A leucine in a loop of the target, flanked by a serine and an isoleucine, lies at the center of the site where this nanobody is modeled to sit. The target is a HypC/HybG/HupF family hydrogenase formation chaperone from the TACK group.

Target sequence: MCLGIPARIVNVKGDRAVVDFGGVTREVDTSLIEVSPGDYVIVHAGIVISKVDREEAEETLKLLKEIVEAISGREGPDG

Starting nanobody: QVQLVESGGGVVQPGRSLRLSCAASGFTSVVIGEGWYRQAPGKQRELVASIMTSDGTKNYADSVKGRFTISRDNSKNTMYLQMNSLKPEDTAVYYCARFTVDDDDSDSYRVYWGQGTQVTVSS

This is the structural model for those sequences.
């Protein structure tokens, strides 16, 4: 199963964009899907693979946090 | 040997149609998506249309919506771009590309490009 990481588009330059994932920014490839600032997206392997709405992005982020907490166990964000 | 081979470019009058083909062979990696791109002299390469492999979702640049149609024939491993109502602004070298995730490395992708085919729309 290929899990993508939700992010929000901050800035777009050509076929690349800067995204915000939980306060961390990075550059991703947008060659497959045209995007605009403010869009919520799913990123896999450094490339945008879908656009999602805010609710879907939040649900995906919630699932990812639950998975990380289950794997990491006792060192969750509360520590 | 991985290959993408474009065909179907040419010189046409405004308002006419062309159909581009992109035949793919030798791919063994997981394909994330594929698409058509164009670059006019002095301009940056831009997305024209793409197909996502997972669900078949098609994406189009605003400038071509309603005029261009991307499609794929899975039995021939060939992608097409039907270009109707061509305008001088569509003049560019058109490239097909595939985006893949190599085998065991899901942190990165690879892009394979065709050689390009010239489309010229002029009176």

All structures and binding effects here are computed, and none has been checked by experiment. Numbering runs sequentially along each chain, with no antibody scheme, and residues belong to the binder unless marked as the target's.

At the start, framework Y37 hydrogen-bonds to the backbone of target S31, and L47 rests on target I33. In CDR2, S50 hydrogen-bonds to the backbone of target L32, and M52 covers target L32, I33 and I49. In CDR3, F99 lies against target S31, L32 and I47, while Y109 hydrogen-bonds to target D29. Each variant is built from and compared with the template, the best design so far.

What happens with M52I and T53A in CDR2?

Prediction: binding is much stronger. I52 meets the same target residues as methionine, L32, I33 and I49, while position 53 has no steady contact before or after. In CDR1, I32 gains packing against target I47. The stiffer, branched isoleucine may suit this hydrophobic patch, but its effect cannot be separated from that of T53A. Both substitutions enter the template.

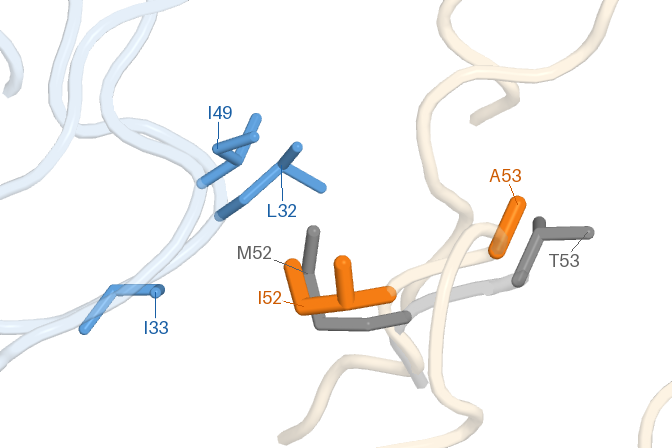
M52I and T53A near target L32, I33 and I49, with old side chains gray, new ones orange and target residues blue. Each close-up shows one of several predicted models, with close polar atoms joined by dashes; the text counts only contacts that most of the models share.

How does the template respond to N59I with S108G?

Prediction: this is a much poorer binder, with no reliable placement on the target. In the template, N59 in CDR2 rests against target I33, and S108 in CDR3 grazes target A45. Losing the polar amide or loosening the loop with glycine could be responsible.

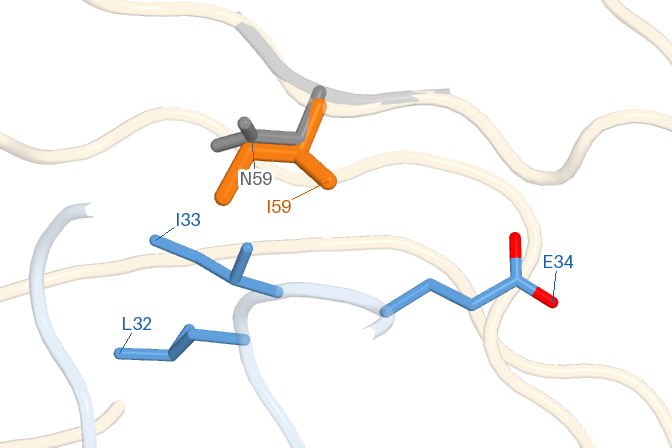
N59I, overlaid on the template's pose, near target L32, I33 and E34.

What do I32F and S106M do?

Prediction: binding is far weaker, and the complex becomes uncertain. I32 normally lies against target I47, where a phenyl ring may be too bulky. S106 in CDR3 only brushes target A45, though a longer methionine there could also interfere.

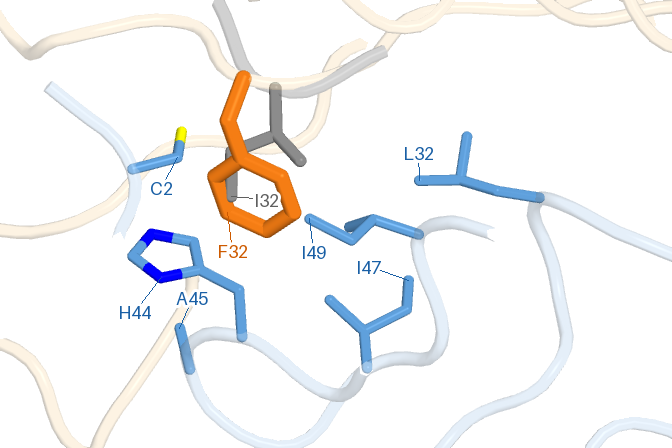
I32F among target L32, H44, I47 and I49.

What follows from E34I with N59F?

Prediction: the variant binds much more weakly and has no dependable modeled position. E34 in CDR1, at the edge of target L32, and N59, against target I33, both become hydrophobic. Matching nonpolar neighbors with nonpolar side chains is apparently not enough here.

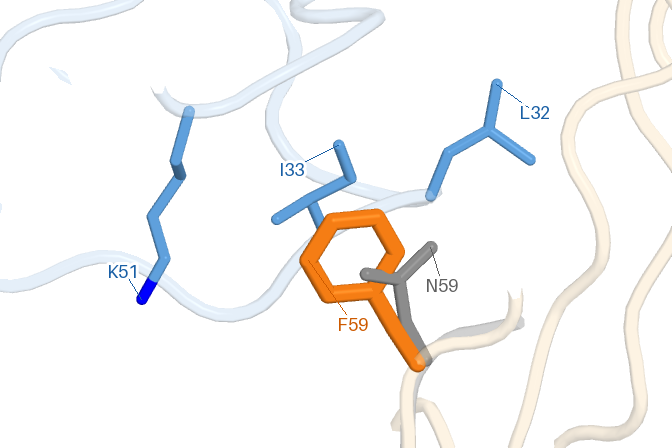
N59F, laid onto the template's pose, beside target L32, I33 and K51.

How do S50G and N59D fare together?

Prediction: they make a far poorer binder, whose orientation is unresolved. Glycine removes the serine side chain that fits against target L32, at a position that hydrogen-bonds to its backbone. Aspartate puts a charge beside nonpolar target I33. Either could be costly.

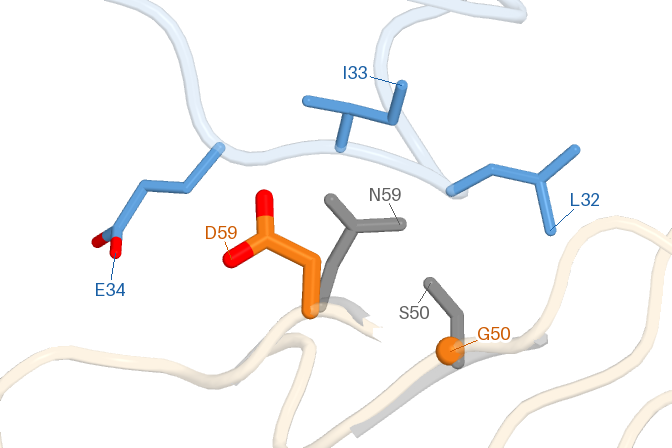
S50G and N59D on the template's pose, with target L32, I33 and E34.

What comes of V101I and S106D in CDR3?

Prediction: binding is about the same. V101 only skims target A45, whereas the longer I101 reaches target H44. D106 gives up serine's faint contact with target A45. The exchange brings no net benefit, and the template stays.

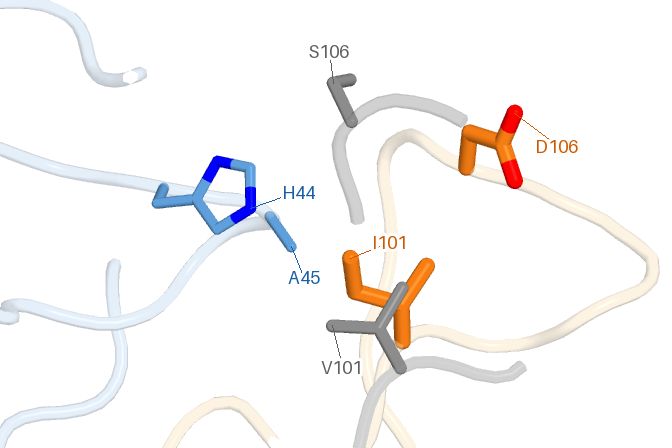
V101I and S106D near target H44 and A45.

What is the effect of F99H with V101E?

Prediction: binding is essentially unchanged. H99 keeps a flat ring against target L32 and I47 and forms a hydrogen bond to target S31. E101 trades valine's light touch on target A45 for a hydrogen bond to target H44, and Y109 gains contact with target I47. The cost of taking polar groups out of water may offset the new bonds. Neither substitution is adopted from this variant.

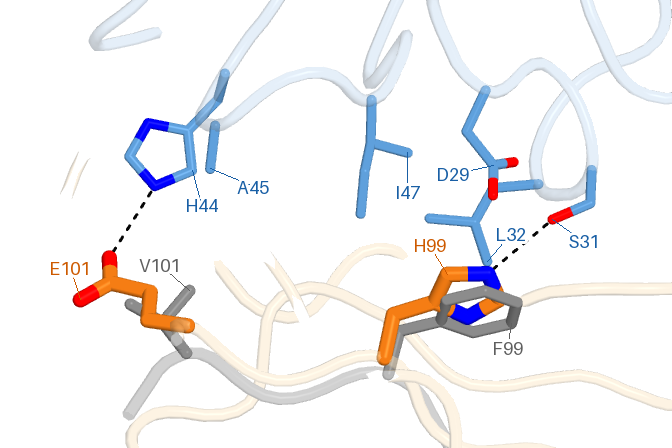
F99H and V101E with target S31, L32, H44 and I47.

How does a variant with S108D and Y109L compare?

Prediction: it is a comparable binder, and the template stands. L109 loses tyrosine's hydrogen bond to target D29 but still touches that residue and also reaches target I47. Meanwhile, I32 loses its contact with target I47, and D108 no longer grazes target A45. The bond to target D29 therefore seems dispensable.

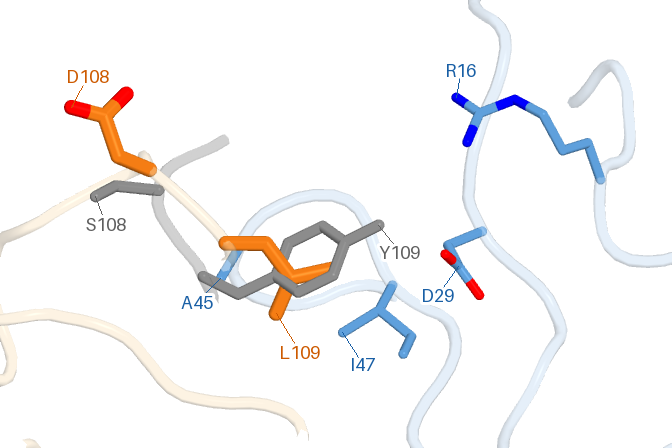
S108D and Y109L near target D29, A45 and I47.

What changes with D107G and Y109F?

Prediction: binding holds level, so neither is kept. Lacking the hydroxyl, F109 loses the hydrogen bond to target D29, but it lies across target D29, A45, G46 and I47 and bonds backbone to backbone with target A45. Position 107 stays at the fringe of target A45 and G46. Framework D62 also ceases to sit near the like charge of target E34, with no overall gain.

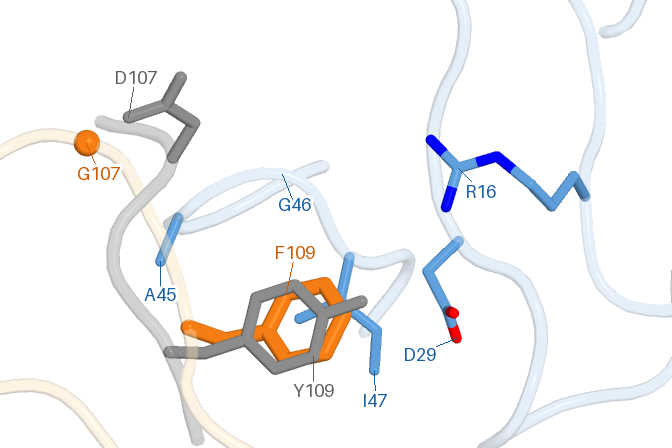
D107G and Y109F beside target D29, A45, G46 and I47.

Where do I52M and F99L lead?

Prediction: binding is much weaker, and no convincing complex forms. Methionine returns to the position facing target L32, I33 and I49, while leucine replaces the ring over target S31, L32 and I47. Since the starting design docks with M52 and another variant tolerates H99, losing the flat ring is a plausible cause, though it is not isolated.

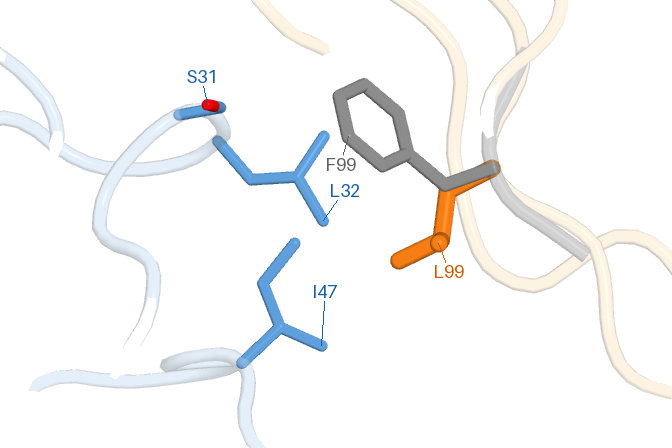
F99L, superimposed on the template's pose, with target S31, L32 and I47.

What if S50T is paired with I52Y?

Prediction: the result is a much poorer binder that cannot be placed reliably. Threonine keeps a hydroxyl but adds a methyl group where S50 meets the backbone of target L32. Tyrosine brings a large, polar-tipped ring to target L32, I33 and I49. Either may crowd this snug region.

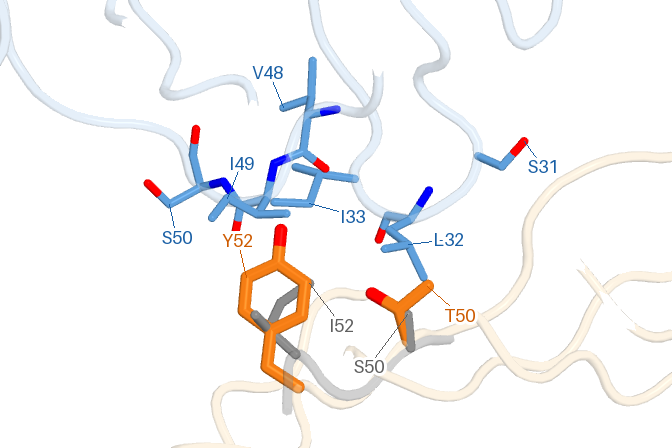
S50T and I52Y on the template's pose, near target S31, L32, I33 and I49.

How do I52F and Y109K affect binding?

Prediction: it is far weaker, and the modeled arrangement is uncertain. Phenylalanine may be too large for the place I52 occupies against target L32, I33 and I49. Lysine could in principle pair with target D29, tyrosine's hydrogen-bond partner, but nothing here supports such a salt bridge.

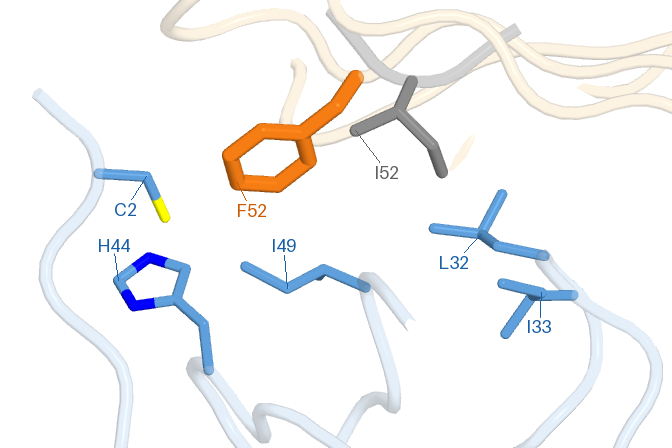
I52F among target L32, I33, H44 and I49.

What results from N59L with S108I?

Prediction: this variant binds far more weakly, without a settled position. Leucine replaces the amide beside target I33, and isoleucine adds bulk where S108 brushes target A45. Another hydrophobic replacement of N59 thus accompanies a loss, suggesting that asparagine offers something its packing alone does not explain.

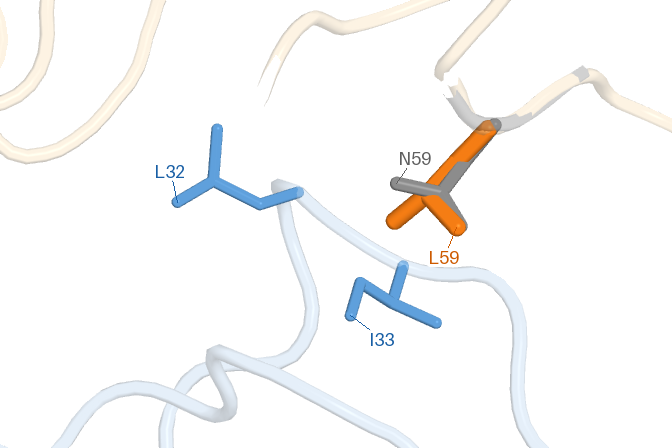
N59L, overlaid on the template's pose, beside target L32 and I33.

How does the pair S50W and F99I perform?

Prediction: it gives a much poorer binder with no trustworthy docking. Both original residues touch target L32. Tryptophan probably overfills serine's space by the target backbone, and isoleucine removes the ring that also covers target S31 and I47.

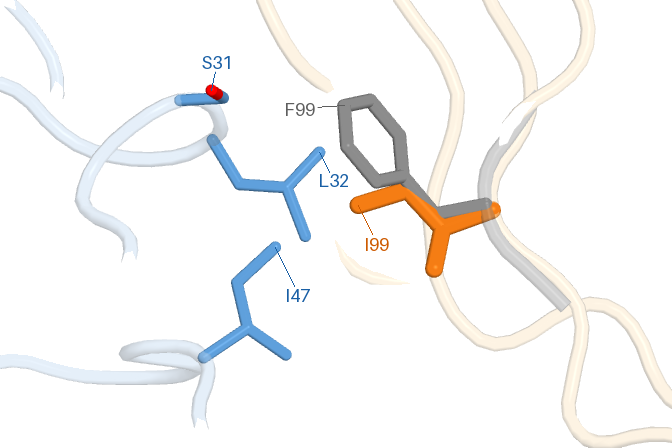
F99I on the template's pose, with target S31, L32 and I47.

What do V101E and V111A bring?

Prediction: binding is stronger. In place of valine's glancing contact with target A45, E101 hydrogen-bonds to target H44, whose ring can donate a hydrogen bond to a carboxylate. Position 111 has no steady target contact either way. The new bond is an appealing explanation, but it also forms alongside F99H without a gain, so V111A or the retained F99 may matter too. Both substitutions join the template.

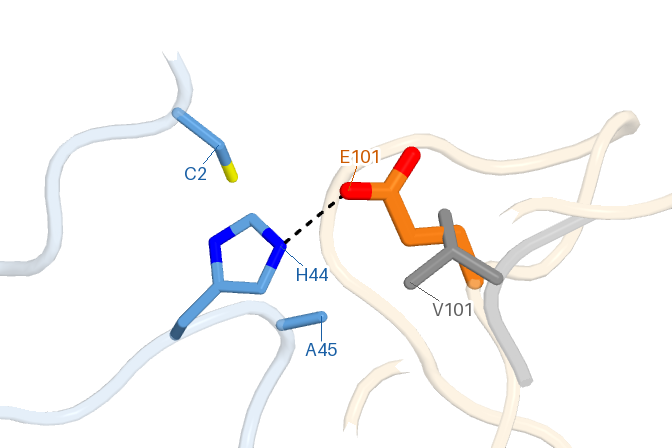
V101E near target C2, H44 and A45.

What happens when G33V accompanies E101T?

Prediction: binding is much weaker, and the complex is poorly defined. Threonine is probably too short to keep glutamate's bond to target H44. Valine also adds bulk in CDR1 where G33 just reaches target L32, so the loss could come from either site.

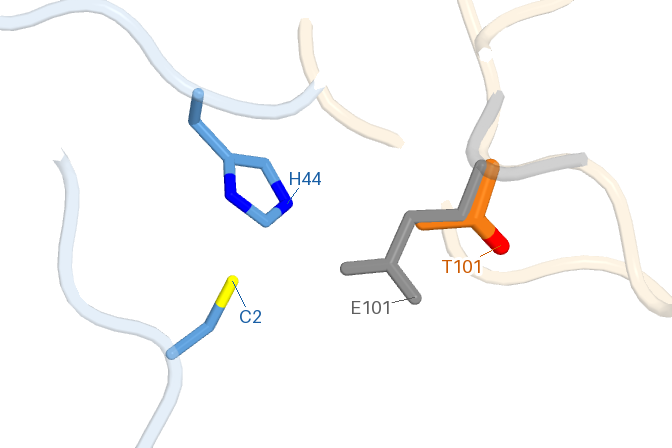
E101T, laid onto the template's pose, near target C2 and H44.

How do I52M and Y109D play out?

Prediction: binding is little changed, and the template is retained. M52 touches target L32 and I49 but loses target I33. In this template, Y109 spans target D29, A45, G46 and I47. D109 keeps packing against target D29 and I47 and keeps the backbone bond to target A45, but swaps the hydrogen bond to target D29 for a meeting of like charges. A new backbone bond between D107 and target G46 may compensate.

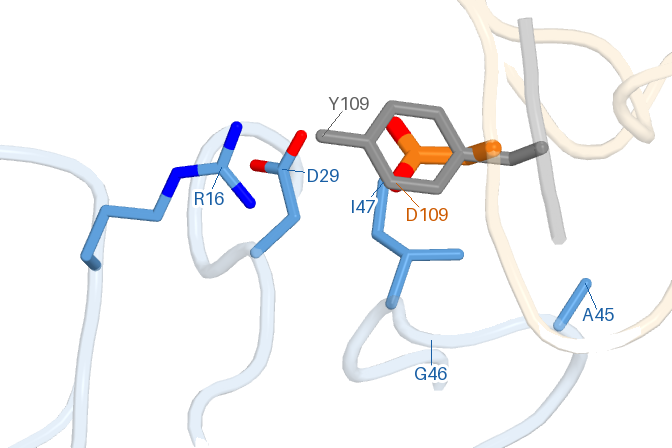
Y109D with target R16, D29, A45, G46 and I47.

What is the outcome of S50Y with N59M?

Prediction: the variant is a far poorer binder, lacking a credible fit. Tyrosine carries its hydroxyl much farther out than serine and is unlikely to reproduce the bond to the backbone of target L32. Methionine also removes the amide next to target I33.

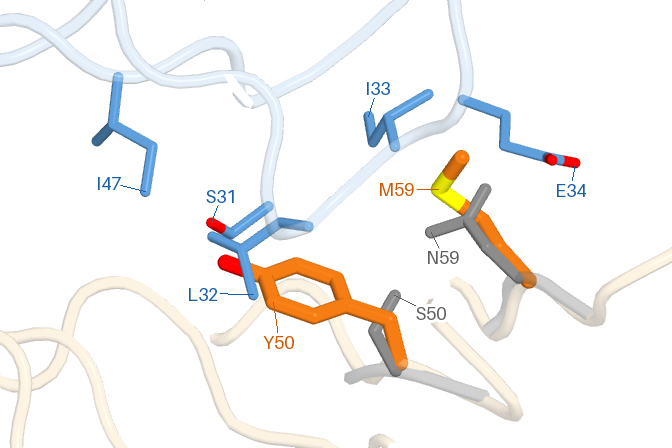
S50Y and N59M on the template's pose, near target S31, L32, I33 and E34.

What do S50F and S106F do together?

Prediction: binding is much weaker, with no clear placement. One phenyl ring replaces the small hydrogen-bonding residue at target L32, and the other replaces a serine that hardly reaches target A45. Crowding at position 50 is plausible, though S106F may contribute.

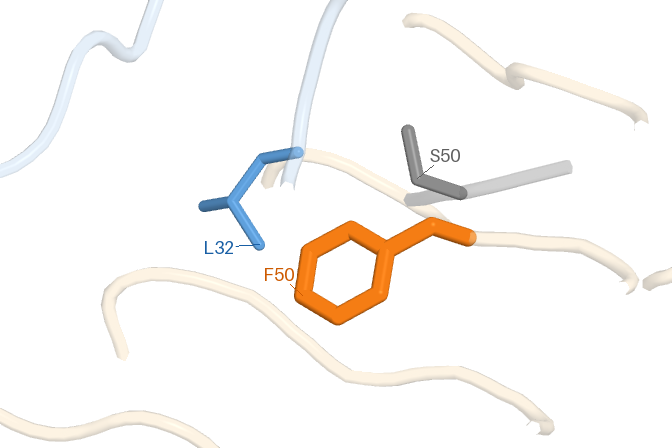
S50F beside target L32.

The best design overall carries M52I, T53A, V101E and V111A. It is a much better predicted binder than the starting nanobody, and its interface is modeled with moderate confidence.

Final sequence: QVQLVESGGGVVQPGRSLRLSCAASGFTSVVIGEGWYRQAPGKQRELVASIIASDGTKNYADSVKGRFTISRDNSKNTMYLQMNSLKPEDTAVYYCARFTEDDDDSDSYRAYWGQGTQVTVSS

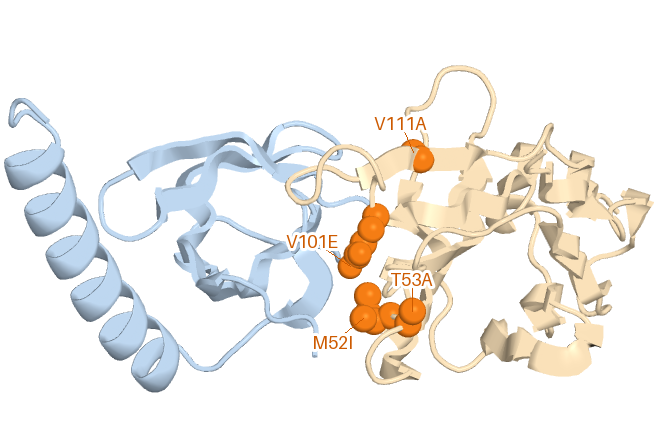
The final complex, with the target pale blue, the binder pale orange and side chains that differ from the start as orange spheres.

The predictions favor a binder that covers the hydrophobic patch of target L32, I33, I47 and I49 with closely fitting side chains: aliphatic I32, L47 and I52, and a flat ring at 99. Methionine at 52 and histidine at 99 can be tolerated. Around this patch, Y37 and the small S50 hydrogen-bond to the target's loop backbone, N59 rests on target I33, and E101 has the length and polarity to reach target H44. Y109 covers target D29 and A45 through I47, but its position is more forgiving, accepting leucine, phenylalanine or aspartate in the pairs tried.

The predictions disfavor replacing S50 or N59, placing aromatic rings at 32 or 52, exchanging the ring at 99 for an aliphatic chain, and combining added bulk at 33 with a shorter residue at 101. Because every variant changes two positions, each of these preferences is an inference from paired substitutions.